The target is the replication protein A 70 kDa DNA-binding subunit-like protein from Schistocerca, possibly just one domain of it.

Target sequence: MSTFPAAEYTPPQPKLKICPVAKLSPYREVWVIKARVENKTIQLISNQKGEWRLFSVKLVDESGEIKATAFNQVCDKFYGLITEGREYFISQCKLKPENKRYSEVNHDYQMTFTNQTIVIPVTSPGETFT

Starting minibinder: QKTFEEIFLELLAEYQRVMREIAERAKKGKGKNKKSKYYKYYKKKKRQVYRRIMNLLYANYYQ

Structure prediction before any mutation:
Amino acid sequence: MSTFPAAEYTPPQPKLKICPVAKLSPYREVWVIKARVENKTIQLISNQKGEWRLFSVKLVDESGEIKATAFNQVCDKFYGLITEGREYFISQCKLKPENKRYSEVNHDYQMTFTNQTIVIPVTSPGETFT
Amino acid sequence: QKTFEEIFLELLAEYQRVMREIAERAKKGKGKNKKSKYYKYYKKKKRQVYRRIMNLLYANYYQ
Repeated sequence: MSTFPAAEYTPPQPKLKICPVAKLSPYREVWVIKARVENKTIQLISNQKGEWRLFSVKLVDESGEIKATAFNQVCDKFYGLITEGREYFISQCKLKPENKRYSEVNHDYQMTFTNQTIVIPVTSPGETFT
Repeated sequence: QKTFEEIFLELLAEYQRVMREIAERAKKGKGKNKKSKYYKYYKKKKRQVYRRIMNLLYANYYQ
């Protein structure tokens, strides 16, 4: 007779594990990074297939850097939430191979923000939320 | 009393743990049908934790 795991019996002190940016890959299904935002740009792209709006950033930690891009409605959602020079915990982005022809970063992969992406501001020492 | 940041980081850690449980059960996927209640339980818990995180974010950061 098997039973469900008790939700109230989860470990009392789960520890957040931060993944180094350099270790990001599509084969890591569960990751959280702590990264500073650099080189935030926004652009409108028009071609025969239509118009896209996007922003891109470079996400940087002590291990490396990775390009991250948000398109269209996802761009609208996150553009105002992500400030250049600020640090964030980020999770739930989609990873795919970096296009080496256009690459401005030293990383095998790039990221795309999604509707499920979690972005949490890192607070400075001494700051509290209420 | 816990600060808002402490609560937030605890929720993110719990989300990470639940995501790991789902991934581990997917790796054992040959028993998907017979293990569906544990998989379903963790998927429901994932949604609950995610919703709590997002409620906090929209109340304090997201518009």

All the structures and binding effects here are predicted by computation, and none is measured.

We begin with four replacements in the binder: Leu9 to Asp, Glu14 to Lys, Ala23 to Gly and Tyr61 to Phe. On the target, Leu9 rests against Phe89 and Tyr61 against Pro121 and Phe129, while the other two only graze the surface. The result is a large predicted loss, with no reliable bound arrangement. A charge beside an aromatic ring may be costly, but we cannot single it out.

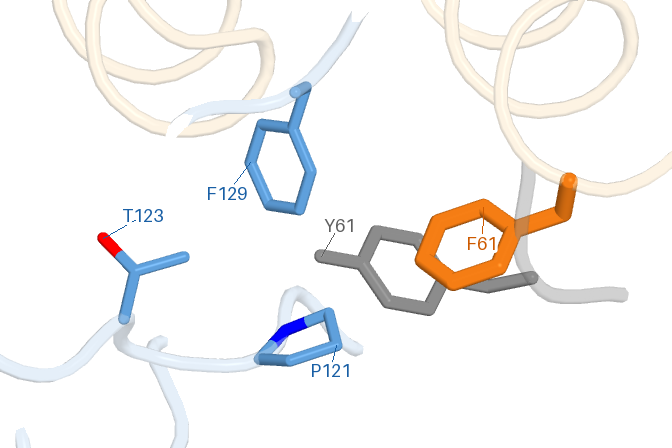
Binder Tyr61 to Phe, overlaid on the earlier pose near target Pro121 and Phe129, with the old side chain gray, the new one orange and target residues blue. Here and below, any dashes link polar atoms that lie close in one sampled model; the text follows the consensus of the predictions, so the two can differ.

Again from the starting design, we change Glu5 to Pro, Phe8 to Tyr, Tyr15 to Arg and Leu57 to Ala. Glu5 hydrogen-bonds to target Thr123, Phe8 and Leu57 meet target Ile120, and Tyr15 lies against target Gln92 and Ile118. The predicted loss is again large, and the binder's placement becomes uncertain. Proline may distort the first helix, and the other replacements could weaken nonpolar packing.

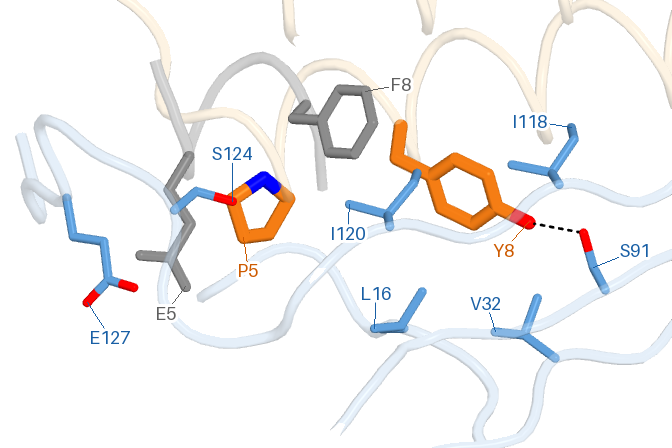
Binder Phe8 to Tyr and Glu5 to Pro, with target Ile118, Ile120 and Ser124.

Round three changes only Asn60 to Tyr, late in the second helix, where the asparagine brushes target Thr130. This brings a predicted gain and becomes the best design so far. The ring reaches target Pro121 and Glu127, and binder Leu12 and Ile53 pick up target Val32 and Ile120, respectively. That added packing plausibly outweighs the contacts given up by binder Tyr61 and Tyr62.

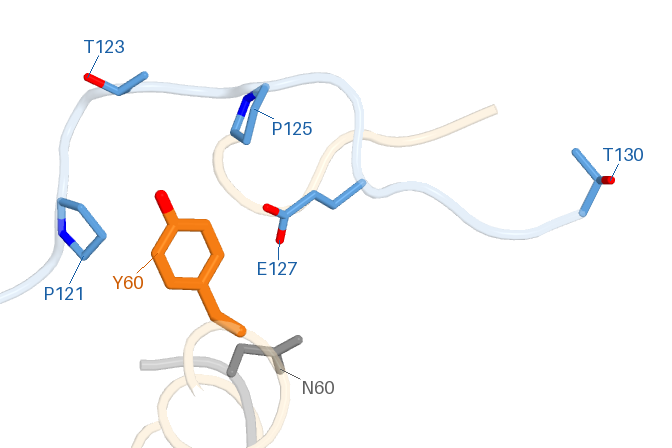
Binder Asn60 to Tyr, with target Pro121, Glu127 and Thr130.

Building on that, we try Leu12 to Trp, Ala13 to Trp, Tyr50 to Gln and Tyr60 to Arg. Leu12 sits among target Leu16, Val32, Phe89 and Ile120, and Ala13 against target Pro14, Lys15 and Leu16. Tyr50 covers target Ile118, and Tyr60 has the contacts just described. We get a large predicted loss and no dependable pose. Two tryptophans may be too bulky for such enclosed sites.

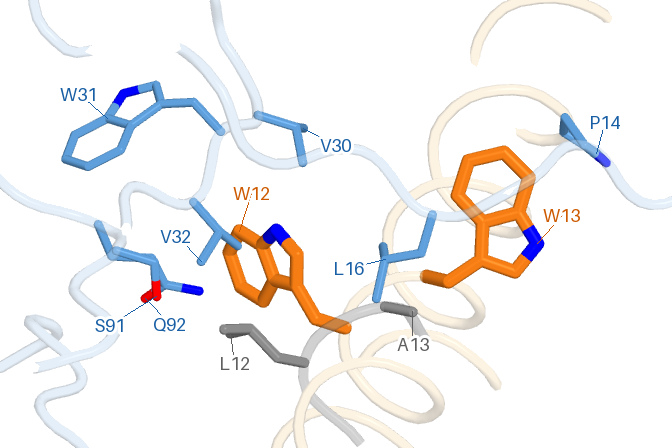
Binder Leu12 to Trp and Ala13 to Trp, with target Pro14, Leu16 and Val32.

Next come Glu5 to Ser, Ala23 to His, Ile53 to Val and Tyr60 to Gln. The first two hardly touch the target at this stage, whereas Ile53 meets its Ile118 and Ile120, and Tyr60 its Pro121 and Glu127. The predicted loss is steep, leaving no trustworthy contacts to inspect. Shortening Ile53 and removing the ring at 60 could both loosen the second helix's hold.

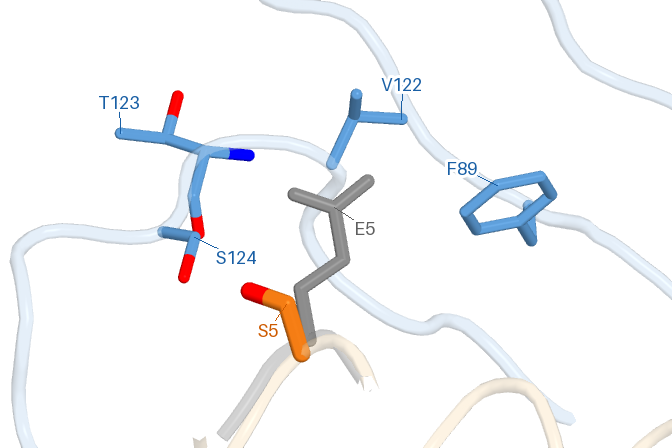
Binder Glu5 to Ser, overlaid on the earlier pose near target Phe89, Val122 and Thr123.

Round six combines Lys2 to Gly, Phe8 to Met, Arg17 to Ser and Tyr50 to Phe. Lys2 has no lasting partner; Phe8 touches target Ile120 and Pro121, Arg17 target Pro14, and Tyr50 target Ile118. Together they give a predicted loss. Ser17 keeps its contact and Phe50 adds target Gln116, but Met8 holds only target Ile120, which binder Ile53 releases. Thinner packing there may contribute.

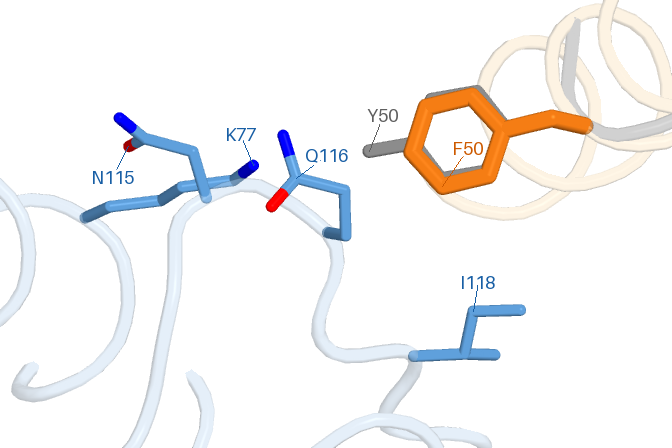
Binder Tyr50 to Phe, with target Asn115, Gln116 and Ile118.

Now consider Lys2 to Met, Glu5 to Asp, Tyr50 to Met and Met54 to Ile. Of the old residues, only Tyr50 makes a substantial contact, with target Ile118. A large predicted loss follows, without a credible pose. Losing the ring may matter, though the contacts do not account for so big a drop.

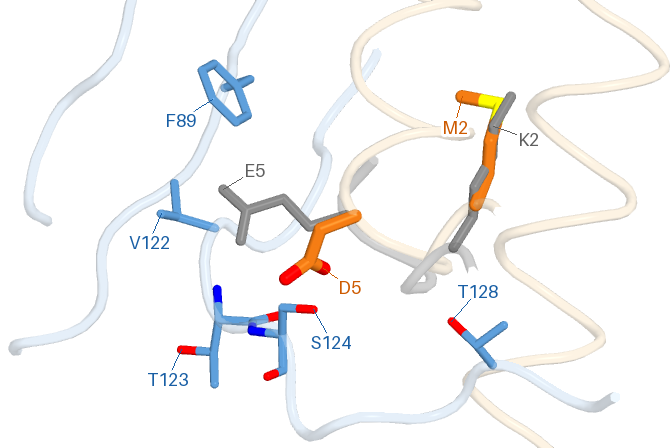
Binder Glu5 to Asp and Lys2 to Met, overlaid on the earlier pose near target Val122, Thr123 and Thr128.

In round eight we change Phe4 to Met and Leu9 to Phe, whose target partners are Phe129 and Phe89, respectively. The pair produces a heavy predicted loss, and the binder cannot be placed reliably. Perhaps one site misses its ring, or the other has no room for one.

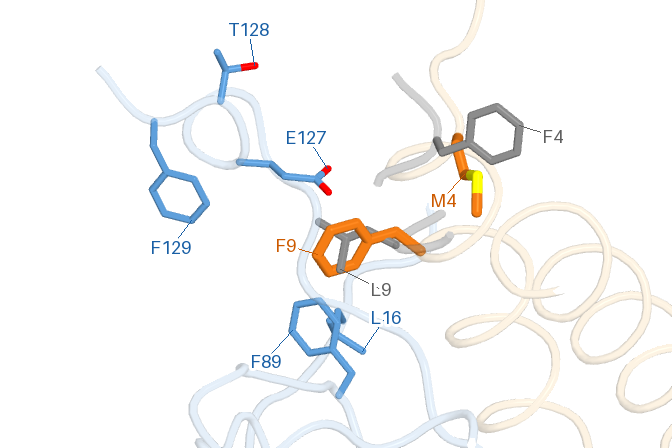
Binder Leu9 to Phe and Phe4 to Met, with target Leu16, Phe89 and Phe129.

What about Tyr50 to Phe alone, where the tyrosine lies on target Ile118? It gives a large predicted loss, with no convincing pose. Only a hydroxyl is removed, and the same replacement did less harm in company in round six. The contacts leave this unexplained.

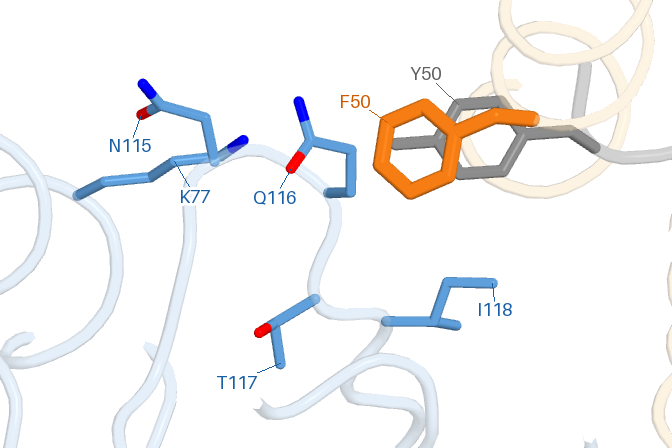
Binder Tyr50 to Phe, with target Gln116, Thr117 and Ile118.

Round ten pairs Phe4 to Leu with Tyr50 to Leu, exchanging the rings that meet target Phe129 and Ile118. The outcome is a predicted loss. Leu50 still reaches target Ile118, but binder Ile53 no longer does, and Leu4 finds no stable partner. Leucine may be too short at position 4.

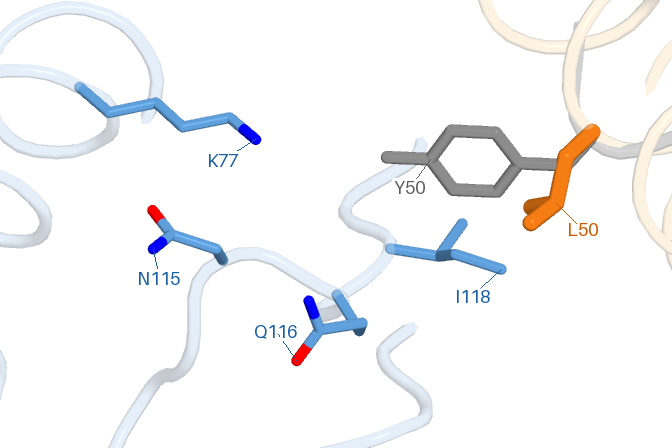
Binder Tyr50 to Leu, with target Gln116 and Ile118.

Then we try Phe4 to Lys, Phe8 to Trp, Ala13 to Met and Tyr60 to Met. The three rings lie along the target between Ile120 and Phe129, and Ala13 is tucked against its loop from Pro14 to Leu16. Here the predicted loss is large and the binding position unclear. Crowding at 8 and 13, or lost aromatic packing at 4 and 60, could be responsible.

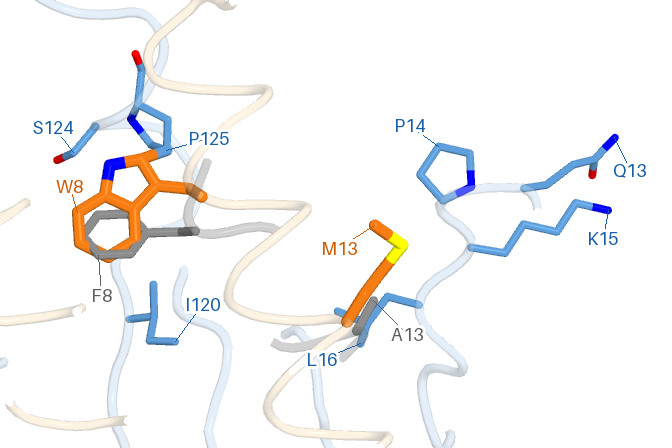
Binder Ala13 to Met and Phe8 to Trp, with target Pro14, Leu16 and Ile120.

Round twelve takes Leu12 to Ala and Glu14 to Arg. Leu12 fills the space among target Leu16, Val32, Phe89 and Ile120, while Glu14 skims target Pro14. We see a severe predicted loss and no reliable pose. Alanine probably leaves that hydrophobic site underfilled, although the charge reversal is not tested separately.

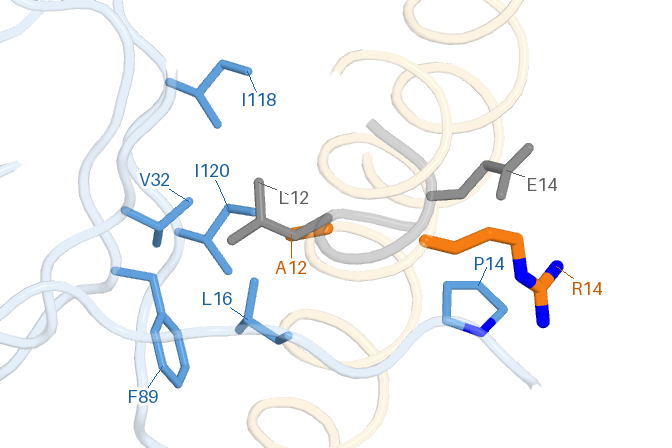
Binder Leu12 to Ala and Glu14 to Arg, overlaid on the earlier pose near target Pro14, Leu16, Val32 and Ile120.

Still working from the round-three design, we change Glu5 to Gln and Lys45 to Arg. Glu5 only brushes target Phe89, Val122 and Thr123, and Lys45 has no regular contact. A predicted gain makes this the best design so far, and both replacements stay. Gln5 settles against target Val122 and hydrogen-bonds to the backbone and side chain of target Thr123, while Arg45 remains unengaged. The amide, which can both donate and accept hydrogen bonds, offers a plausible reason, though it is not tested alone.

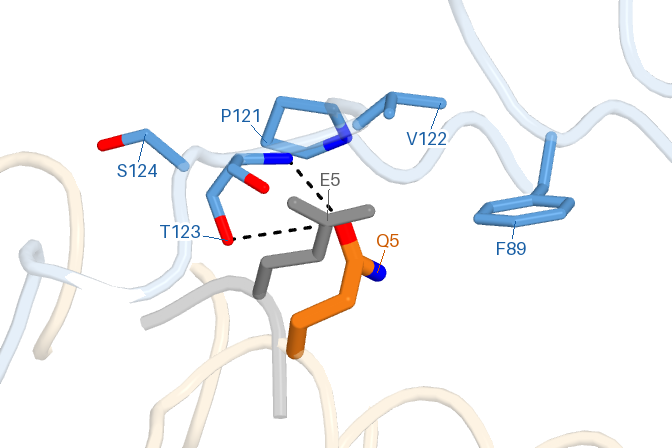
Binder Glu5 to Gln, with target Phe89, Val122 and Thr123.

Next is Phe8 to Met by itself, where the ring rests on target Ile120. This comes out as a predicted loss. Met8 keeps that contact, but the binder shifts and its Ile53 leaves target Ile120, despite new contacts further along the second helix. The rigid ring may brace this region better than a flexible chain.

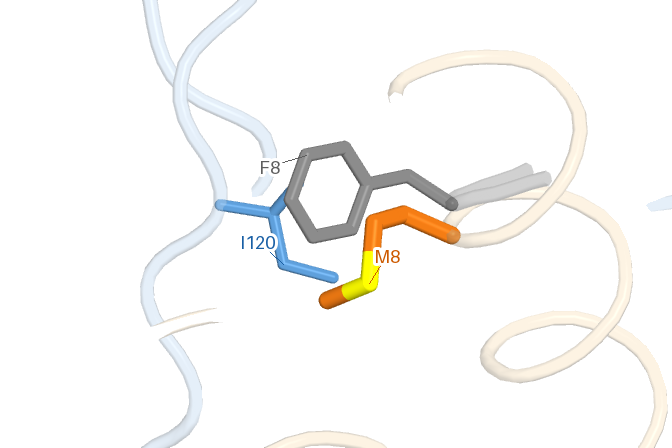
Binder Phe8 to Met, with target Ile120.

Round fifteen changes Arg20 to Glu, in the first helix, where the arginine leans on target Val30. Predicted binding is essentially unchanged, so Arg20 stays. Glu20 retains the contact and forms a salt bridge with target Lys17, whose benefit may be offset by the cost of stripping water from both charges.

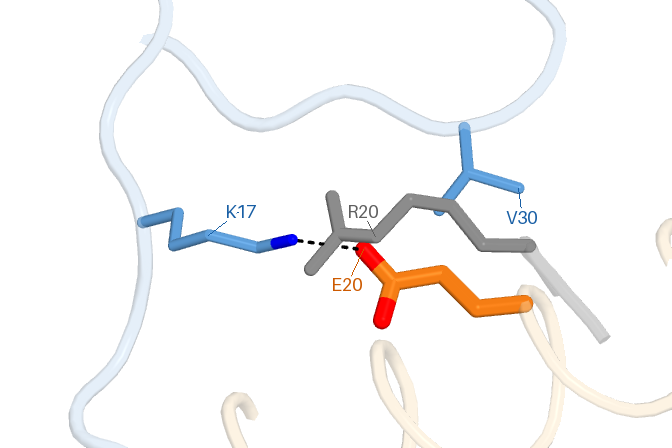
Binder Arg20 to Glu, with target Lys17 and Val30.

We move to Tyr15 to His, Arg17 to Tyr, Ala23 to Val and Tyr50 to Phe. Tyr15 touches target Gln92 and Ile118, Arg17 meets target Pro14, and Ala23 grazes target Glu29. Tyr50 covers target Ile118 and, in this design, hydrogen-bonds to the backbone of target Asn115. The set yields a predicted gain, and all four enter the best design so far. His15 and Tyr17 keep the old partners, Val23 presses on target Glu29, Phe50 trades the hydrogen bond for packing against target Gln116, and binder Met19 reaches target Gln92. Broader packing may help, but no single replacement earns the credit, especially given round nine.

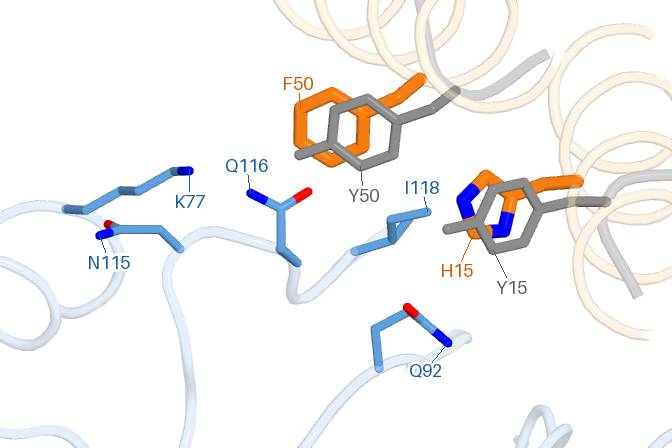
Binder Tyr50 to Phe and Tyr15 to His, with target Gln92, Gln116 and Ile118.

Round seventeen tries Glu14 to Gln and Lys35 to Pro. Glu14 lightly touches target Pro14, and Lys35 sits in a loop without a steady partner. There is no appreciable predicted change, and neither is kept. Binder Tyr17 picks up target Pro11, but both replaced positions remain peripheral, which probably explains the indifference.

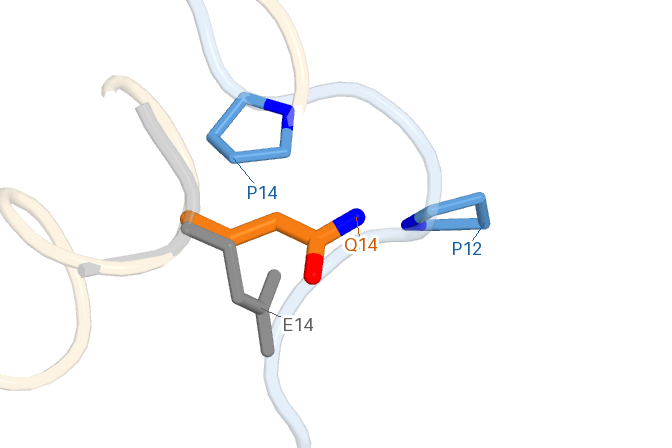
Binder Glu14 to Gln, with target Pro12 and Pro14.

The best design overall is therefore that of round sixteen, a large predicted gain over the start with a confidently modelled interface. It carries Gln5, His15, Tyr17, Val23, Arg45, Phe50 and Tyr60.

Final sequence: QKTFQEIFLELLAEHQYVMREIVERAKKGKGKNKKSKYYKYYKKRKRQVFRRIMNLLYAYYYQ

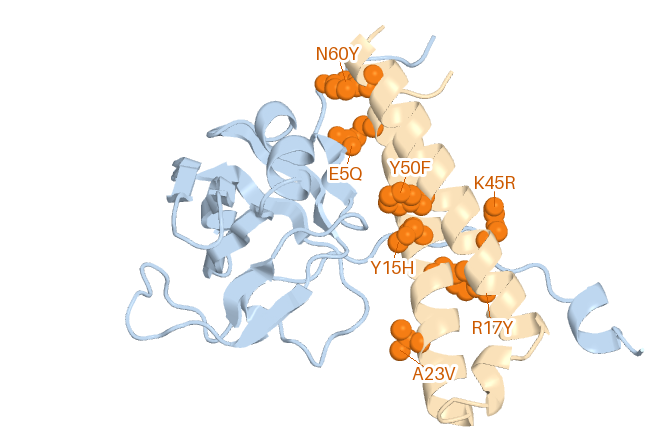
The whole final complex, with the target pale blue, the binder pale orange and side chains that differ from the start as orange spheres.

So what does this target want? The predictions favor a nonpolar center, with binder Phe8, Leu9, Leu12 and Ile53 covering target Leu16, Val32, Phe89, Ile118 and Ile120, and a small Ala13 against the neighboring target loop. Along the target's tail, they favor binder rings at 4 and 60 and a hydrogen-bonding amide at 5. Single replacements support Phe over Met at 8 and Tyr over Asn at 60; the other preferences are inferred from combinations. Binder position 50 appears to suit a ring, with the choice of Tyr or Phe depending on the rest of the sequence.

The predictions argue, more tentatively, against charge in the nonpolar center, proline in the first helix, bulk at 13 and large changes of size at 12. An extra salt bridge from binder position 20 brings no clear predicted gain.